Mutating an antibody against a molybdopterin synthase subunit

The surface this antibody covers is a patch of loops, with a little adjoining strand, on the molybdopterin synthase sulfur carrier subunit from Bacilli. It mixes aromatic and aliphatic side chains with polar and charged ones.

Target sequence: MIEIKLFAYLSEKLGPQISYTLPETITKQSLLALLAETYPTLSDELKHCNVAVNQAFISEQAVFFTTDIKELAIIPPVSGG

Starting antibody Fv: VH: QVQLQESGPGLVKPSETLSLTCTVSGFSVKNSILHWVRQAPGKGLEWLGVILEDGSTHYNTPFTSRLTISVDTSKNQFSLKLSSVTAADTAVYYCARSRKGAIDHWGQGTLVTVSS VL: EIVLTQSPDFQSVTPKEKVTITCRASQSVNKNLHWYQQKPDQSPKLLIKHASELVSGIPSRFSGSGSGTDFTLTINSLEAEDAATYYCQQGYELPITFGQGTKLEIK

Structure prediction before any mutation:
């Protein structure tokens, strides 16, 4: 169980953070897809978000082991994005 | 007890496909993170690729066009196919399992020689 | 991809000496750095996981330390059976990568 920080539109809908149980590995796409399944009304918005692991944005190709994630954030696109 | 064992031909001709099977006992290949790693004679360890707990596969960049990793859950096995081999593919091939990013169990390894 | 550089490449050591092997990562892997021992004609064996966690059944003379980019494997009183090649491996992201190895020989 990890706390996921939420920002902007997501924070307005779900609060500043949510508790979530992660699989052993994640990519940007797999994490956002899991969240979209949990929160279907935000599915379209989640597809356009970025993910930060330990204060660094992860690339589209990165696959991370979730063993030692200290901070995870879902960040909507900036201004008009 | 957890065991992994590689099997397949020890000699493969250049340009053909190297095909290996890893037979697993003591755990299920389903939902497991399973790797292939090789080691050329006298050289270090080279990661080839993985099948993740969700069944997705990821290959090291030099091998993306030649490597296929697949799983057979009914036989509790997973396999490697490496196409278009050359002498540079001569190595000991290991199958392995990881947990939390660490490889905790390795097969015994099988030497594959690519030669005319 | 995260490059791991070990030092030294080779060391000839006397029994009972303290041996230190280092691994430097090209970017932070937090504590996701693991150590393996490989004896001739054998598979690698996991010694230390997550920088400092000694694996069950591994002698207590082995220890690991570090976080981020700089990591150390220590053998605190070398035994003859410790003659082997040692590898570090990062498990932070794919592709997983190995250091080039450190070969220890007994004088």
């Amino acid at each position: 169980m990890i706390e996921i920080k939420l920002f902007a539109y997501l924070s307005e809908k779900l609060g500043p953070q949510i508790s979530y149980t992660l699989p052993e590995t994640i990519t940007k796409q797999s994490l956002l897809a899991l969240l979209a399944e949990t929160y279907p009304t935000l599915s379209d918005e989640l597809k356009h978000c970025n993910v930060a692991v330990n204060q660094a944005f992860i690339s589209e190709q990165a696959v991370f082991f979730t063993t030692d994630i200290k901070e995870l954030a879902i960040i909507p696109p900036v201004s008009g994005g | 007890q957890v065991q992994l064992q590689e099997s397949g031909p020890g000699l493969v001709k250049p340009s053909e496909t190297l095909s290996l099977t890893c037979t697993v006992s003591g755990f299920s290949v389903k939902n497991s993170i399973l790797h292939w790693v090789r080691q050329a004679p006298g050289k270090g360890l080279e990661w080839l690729g993985v099948i993740l707990e969700d069944g997705s596969t990821h290959y090291n960049t030099p091998f993306t066009s030649r490597l296929t990793i697949s799983v057979d859950t009914s036989k509790n096995q997973f396999s490697l196919k490496l196409s278009s081999v050359t002498a540079a593919d001569t190595a000991v091939y290991y199958c392995a399992r990881s947990r939390k990013g660490a490889i905790d169990h390795w097969g015994q390894g099988t030497l594959v020689t690519v030669s005319s | 991809e995260i490059v791991l550089t070990q030092s030294p490449d080779f060391q000839s050591v006397t029994p009972k000496e303290k041996v230190t092997i280092t691994c430097r990562a090209s970017q932070s892997v937090n504590k996701n750095l693991h150590w393996y021992q490989q004896k001739p004609d054998q598979s690698p064996k996991l010694l230390i996981k997550h920088a400092s966690e000694l694996v069950s059944g591994i002698p207590s003379r082995f220890s690991g330390s570090g976080s981020g980019t700089d990591f150390t494997l220590t053998i605190n009183s070398l035994e003859a059976e410790d003659a082997a090649t040692y590898y570090c491996q990062q498990g932070y992201e794919l592709p997983i990568t190995f250091g080039q190895g450190t070969k220890l020989e007994i004088k």

Residues are numbered sequentially along each chain, and antibody positions are marked heavy or light. At the start, the heavy chain meets target Glu24, Thr25, Val63 and Thr67, while light CDR3 runs along target Val63, Phe64 and Phe65. Nothing here is measured: all structures and effects on binding are a model's predictions. Each round mutates the parent, the best design so far.

Round 1. What does heavy I33T, in CDR1, do?

Result: It is predicted to be strongly deleterious. Heavy Ile33 rests against target Glu24, and with threonine no reliable complex emerges. The smaller, more polar side chain probably cannot supply the same packing. The parent stays.

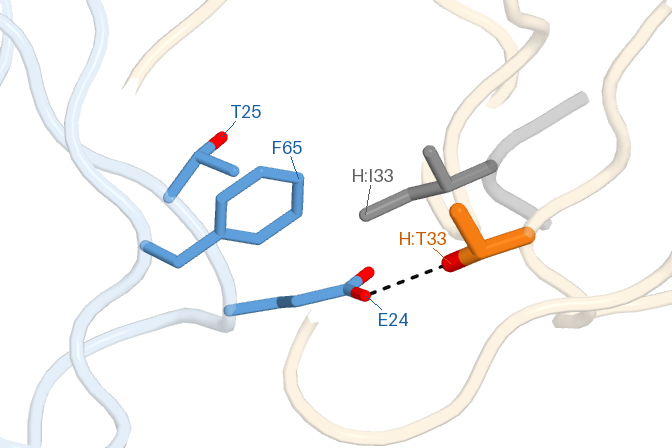
Heavy I33T near target Glu24, Thr25 and Phe65, with the old side chain gray, the new one orange and target residues blue. In every panel, a dashed line is a polar contact in that particular model; a bond that most other predictions lack is treated as absent in the text.

Round 2. How does light N30H, in CDR1, fare?

Result: The mutation is predicted to be neutral and is not kept. Light Asn30 only grazes target Asn54 and Asp68, whereas histidine lies against Asn54 and hydrogen-bonds to it. The added contact brings no evident advantage.

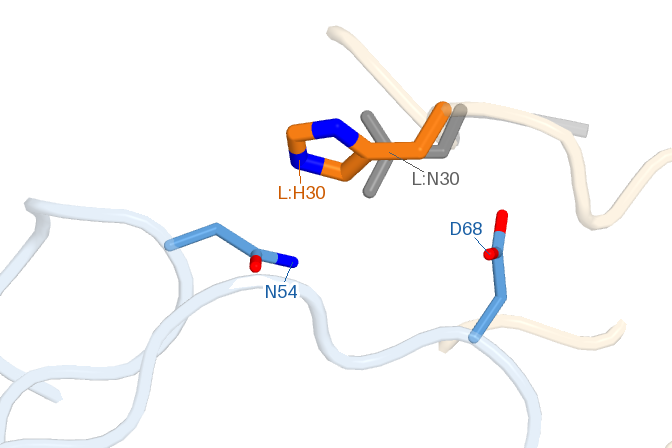
Light N30H beside target Asn54 and Asp68.

Round 3. What follows from heavy G101L, in CDR3?

Result: A deleterious effect is predicted, so glycine stays. Heavy Gly101 brushes target Glu24 and Phe65. Leucine reaches target Val63 and Phe65, but the antibody shifts. Although heavy Lys100 gains contacts, heavy Ile33 and His58 lose their packing, and heavy Glu53 trades a hydrogen bond to target Glu24 for a close approach of like charges. Making room for leucine apparently costs more than it returns.

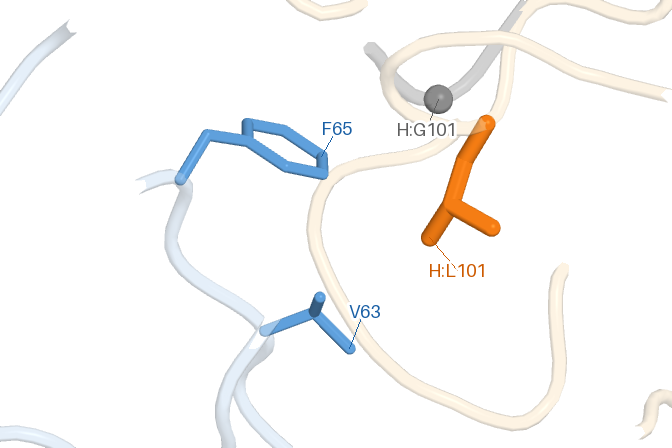
Heavy G101L with target Val63 and Phe65, the parent overlaid on the new pose.

Round 4. What is the effect of light I96W, in CDR3?

Result: Tryptophan is predicted to be strongly deleterious and is discarded. Light Ile96 sits against target Phe65, while the variant cannot be placed with confidence. The large, rigid ring probably fits poorly in a space suited to isoleucine.

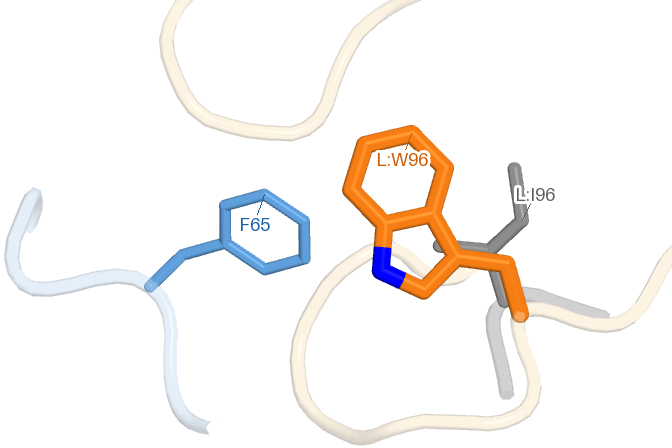
Light I96W with target Phe65, overlaid on the parent's pose.

Round 5. How does heavy G101Y compare with the parent?

Result: It is predicted to be strongly deleterious. Glycine's faint contact with target Glu24 and Phe65 gives way to an uncertain complex. Together with leucine, this suggests there is little room for a bulky side chain. Glycine remains.

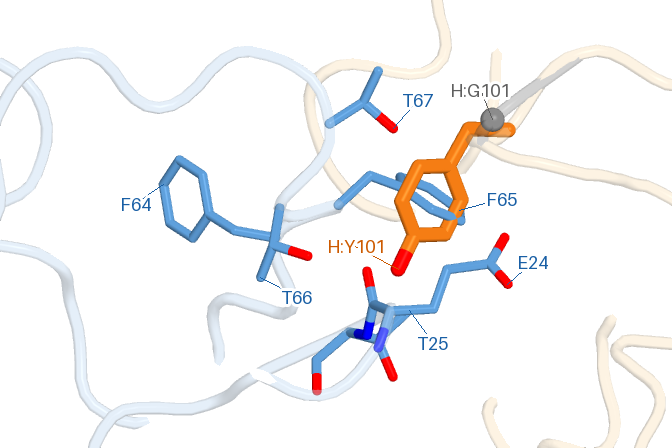
Heavy G101Y on the parent's pose, near target Glu24, Thr25 and Phe64 through Thr67.

Round 6. What happens with light G91V, in CDR3?

Result: The prediction is strongly deleterious, and the parent stands. Light Gly91 lies just within reach of target Phe65, and valine leaves no dependable binding arrangement. A side chain may crowd that ring or disturb a loop shape that needs glycine.

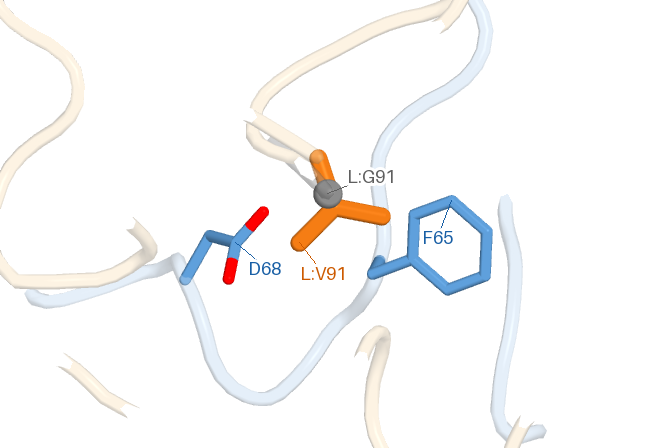
Light G91V near target Phe65 and Asp68.

Round 7. What does light K31G, in CDR1, do?

Result: This mutation is predicted to be neutral. Neither lysine nor glycine makes much contact with target Asp68, so the side chain seems dispensable. Light Asn30 and Asn32 gain hydrogen bonds to that aspartate without a net benefit, and the parent is retained.

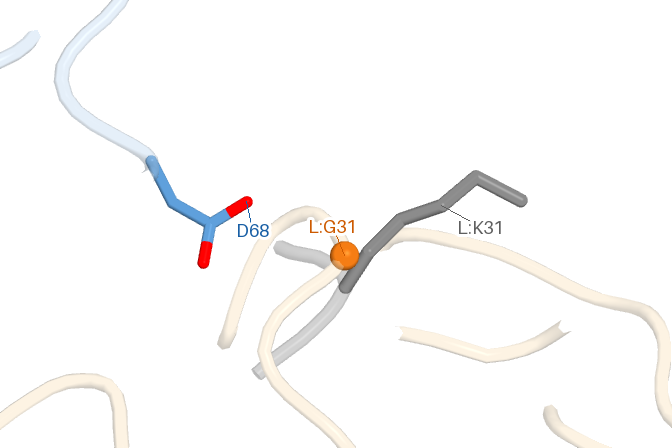
Light K31G beside target Asp68.

Round 8. How does light E93V, in CDR3, fare?

Result: It is predicted to be beneficial, and the variant becomes the parent. Both residues lie against target Phe64, but nonpolar valine plausibly suits the ring better than charged glutamate, which prefers water. Light Asn30 also gains a hydrogen bond to the backbone of target Asp68.

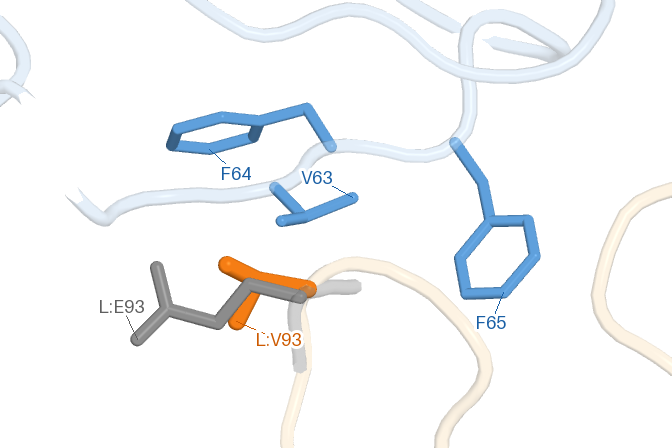
Light E93V with target Val63, Phe64 and Phe65.

Round 9. What follows from light V93H?

Result: Histidine is predicted to be deleterious, so valine is kept. Contact with target Phe64 persists, and light Asn30 adds packing against target Asp68. Since glutamate and histidine both trail valine, this position appears to prefer a compact, nonpolar side chain.

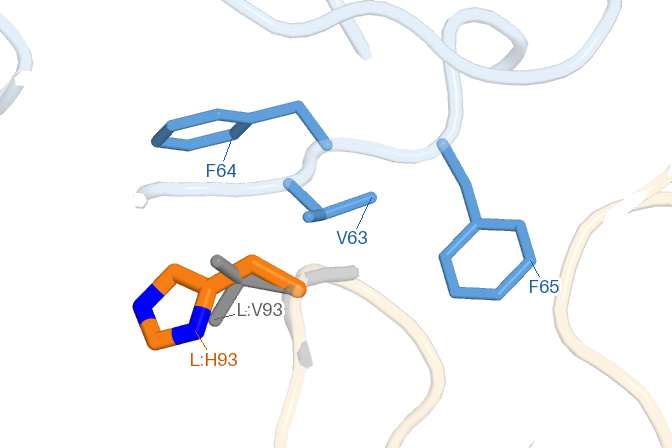
Light V93H with target Val63, Phe64 and Phe65.

Round 10. What is the effect of heavy L52Y, in CDR2?

Result: A strongly deleterious effect is predicted. Heavy Leu52 leans on target Thr25, and the tyrosine variant has no trustworthy placement. Its longer, flat side chain may not fit where leucine does. The mutation is dropped.

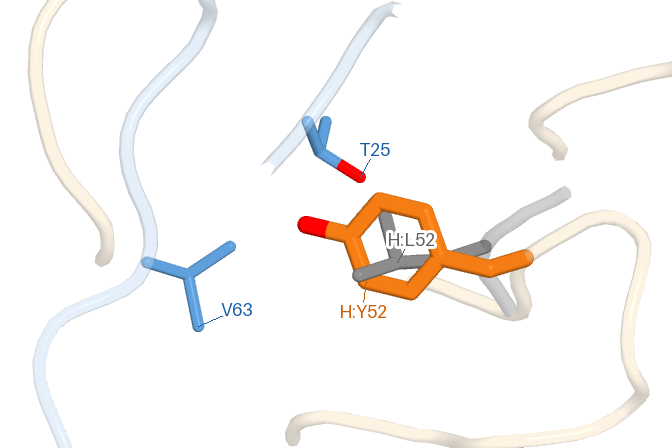
Heavy L52Y on the parent's pose, near target Thr25 and Val63.

Round 11. What happens with light Y92H, in CDR3?

Result: The mutation is predicted to be beneficial and joins light E93V in the parent. Histidine preserves tyrosine's packing against target Phe64 and the backbone-to-backbone hydrogen bond with target Phe65. Tyrosine's hydrogen bond to target Asn54 disappears, and light Asn30 forms one instead, while heavy Glu53 loses its bond to the backbone of target Thr25. The smaller ring may let neighboring loops settle, but the contacts do not clearly explain the gain.

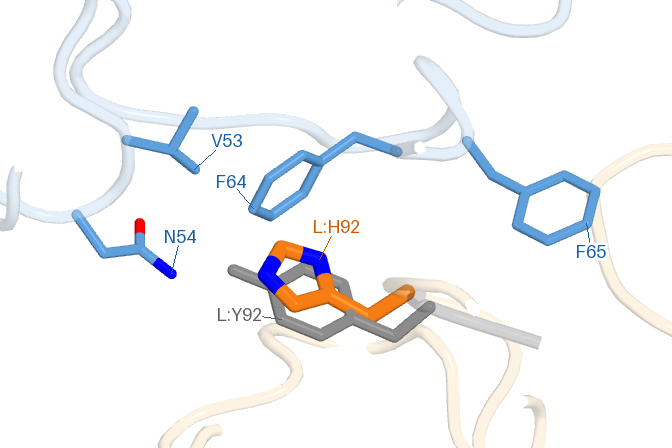
Light Y92H among target Val53, Asn54, Phe64 and Phe65.

Round 12. How does heavy S98R, in CDR3, compare with the parent?

Result: Arginine is predicted to be strongly deleterious and is set aside. Heavy Ser98 scarcely meets target Glu24 and Phe65, and the variant yields no convincing complex. Any attraction to the glutamate is probably outweighed by arginine's bulk.

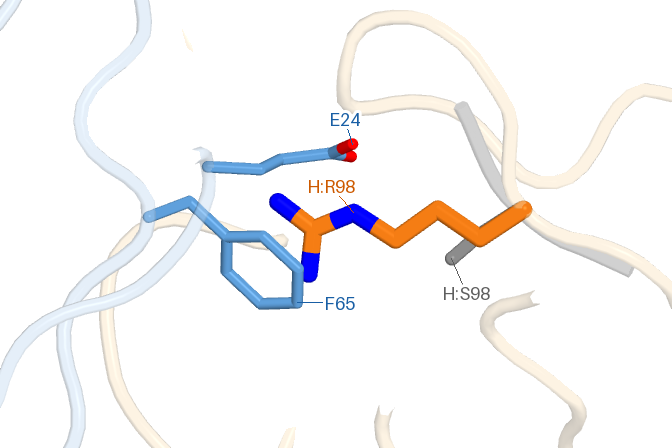
Heavy S98R on the parent's pose, near target Glu24 and Phe65.

Round 13. What does light N30S do?

Result: It is predicted to be deleterious. In this parent, light Asn30 hydrogen-bonds to target Asn54 and the Asp68 backbone, and rests against target Lys70. Serine bonds to both backbone and side chain of Asp68 but loses the other partners. Since histidine is tolerated in an earlier parent, serine may simply be too short. Asparagine stays.

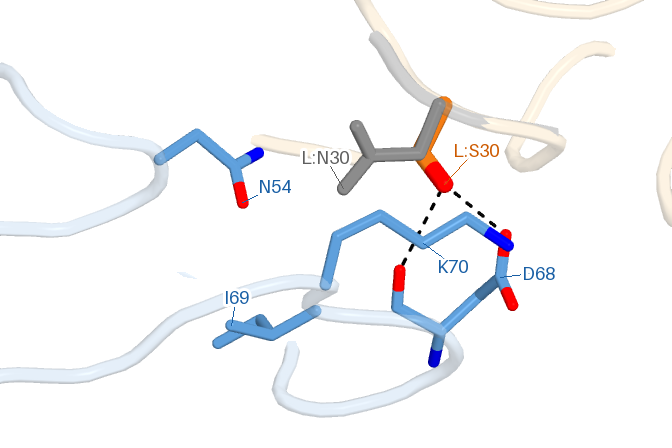
Light N30S with target Asn54, Asp68, Ile69 and Lys70.

Round 14. What follows from heavy L52G?

Result: The change is predicted to be strongly deleterious and is not adopted. With the leucine that meets target Thr25 gone, the antibody's placement becomes unreliable. Both tyrosine and glycine fare badly, suggesting a need for a medium-sized aliphatic side chain.

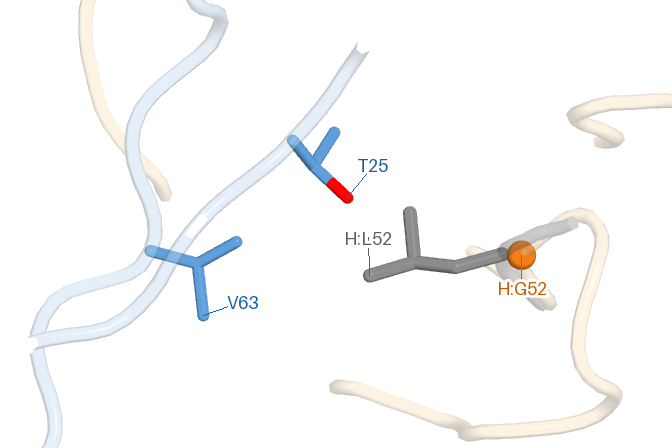
Heavy L52G on the parent's pose, near target Thr25 and Val63.

Round 15. How does heavy S98D fare?

Result: The prediction is deleterious, so serine remains. Where serine only skims the target, aspartate presses against Phe65 and puts a negative charge near Glu24. Heavy Glu53 and light His50 gain contacts, but light Ile96 loses target Phe65 and light Lys31 loses its hydrogen bond to target Asp68. Repulsion and displaced packing are likely causes.

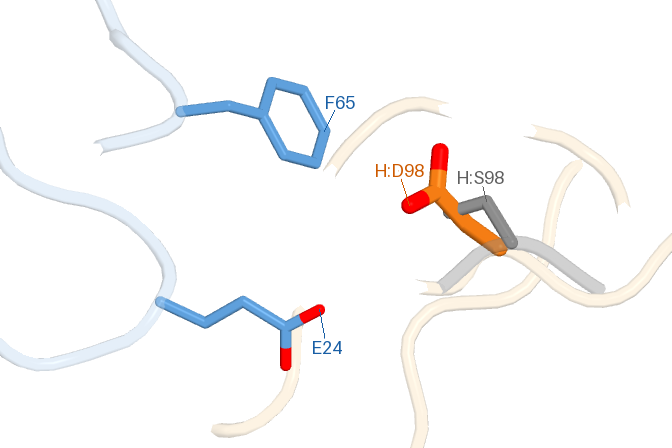
Heavy S98D beside target Glu24 and Phe65.

Round 16. What happens with light I96E?

Result: Glutamate is predicted to be strongly deleterious. Isoleucine's nonpolar contact with target Phe65 gives way to a poorly defined complex, perhaps because burying a charge beside the ring is costly. Taken with tryptophan, this suggests that both shape and polarity matter. The parent is unchanged.

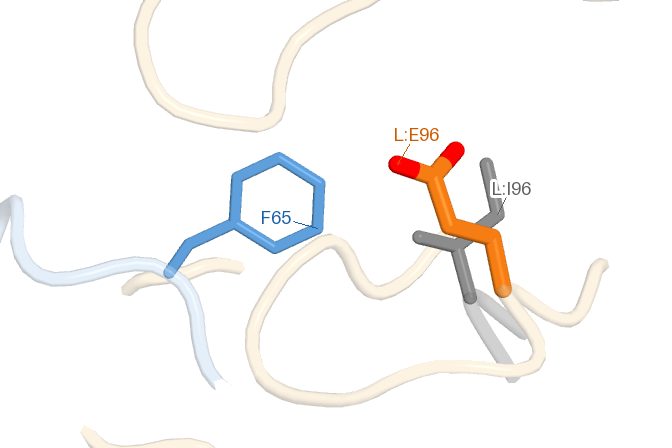
Light I96E beside target Phe65.

Round 17. What is the effect of light G91W?

Result: It is predicted to be strongly deleterious, and glycine is kept. As with valine, replacing the glycine that grazes target Phe65 leaves no credible arrangement, consistent with a tight space or a loop that depends on glycine.

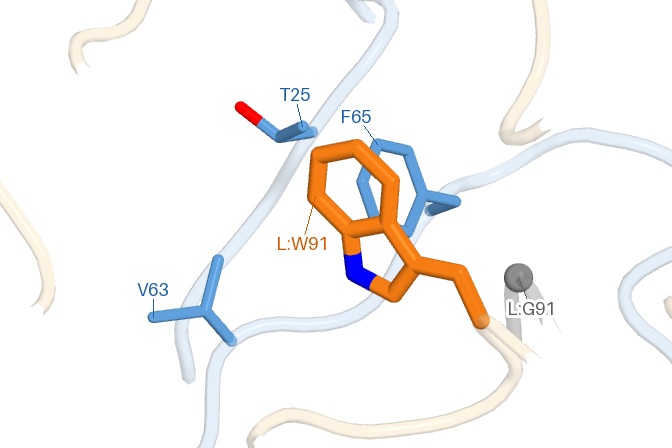
Light G91W on the parent's pose, with target Thr25, Val63 and Phe65.

Round 18. What does light S28T, in CDR1, do?

Result: A neutral effect is predicted, and the parent stays. Threonine's extra methyl group accompanies fuller contact with target Asn54, which serine hardly reaches. The hydrogen bond to Asn54 passes from light Asn30 to light His92, and heavy Leu52 loses its packing against target Thr25. These gains and losses may cancel.

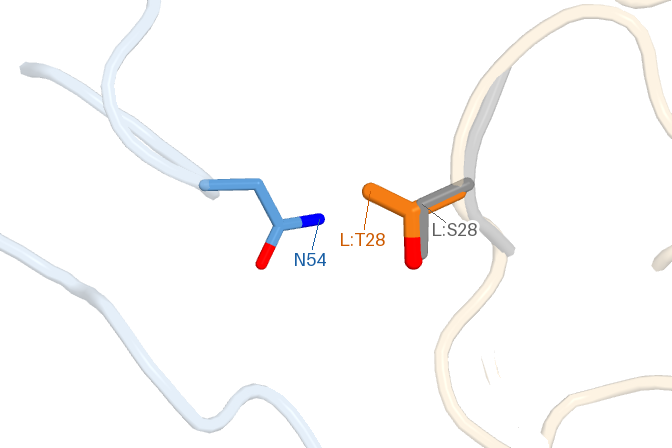
Light S28T beside target Asn54.

The best design carries light E93V and light Y92H, which together are predicted to be strongly beneficial relative to the start.

Final sequence: VH: QVQLQESGPGLVKPSETLSLTCTVSGFSVKNSILHWVRQAPGKGLEWLGVILEDGSTHYNTPFTSRLTISVDTSKNQFSLKLSSVTAADTAVYYCARSRKGAIDHWGQGTLVTVSS VL: EIVLTQSPDFQSVTPKEKVTITCRASQSVNKNLHWYQQKPDQSPKLLIKHASELVSGIPSRFSGSGSGTDFTLTINSLEAEDAATYYCQQGHVLPITFGQGTKLEIK

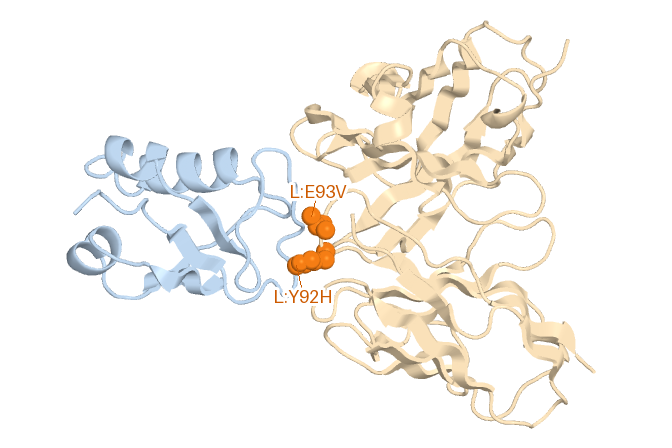
The whole final complex, with the target pale blue, the antibody pale orange and side chains that differ from the start as orange spheres.

The predictions favor an interface built around target Val63, Phe64 and Phe65. Light His92 and Leu94 pair with the backbone of this stretch, while light Val93, Leu94 and Ile96 supply aliphatic packing. Histidine is preferred to tyrosine at light 92, and a compact nonpolar residue does best at light 93. Nearby, light 30 seems to need a polar side chain long enough to reach target Asn54, whereas light 28 and 31 tolerate the mutations tried.

On the heavy side, the predictions favor keeping aliphatic Ile33 and Leu52 by target Glu24 and Thr25. They also favor very small residues around target Phe65, namely heavy Ser98, heavy Gly101 and light Gly91. They weigh against adding bulk at those positions, putting large aromatics at heavy 52 or light 96, shrinking heavy 33 or 52, and placing acidic side chains against the target's phenylalanines.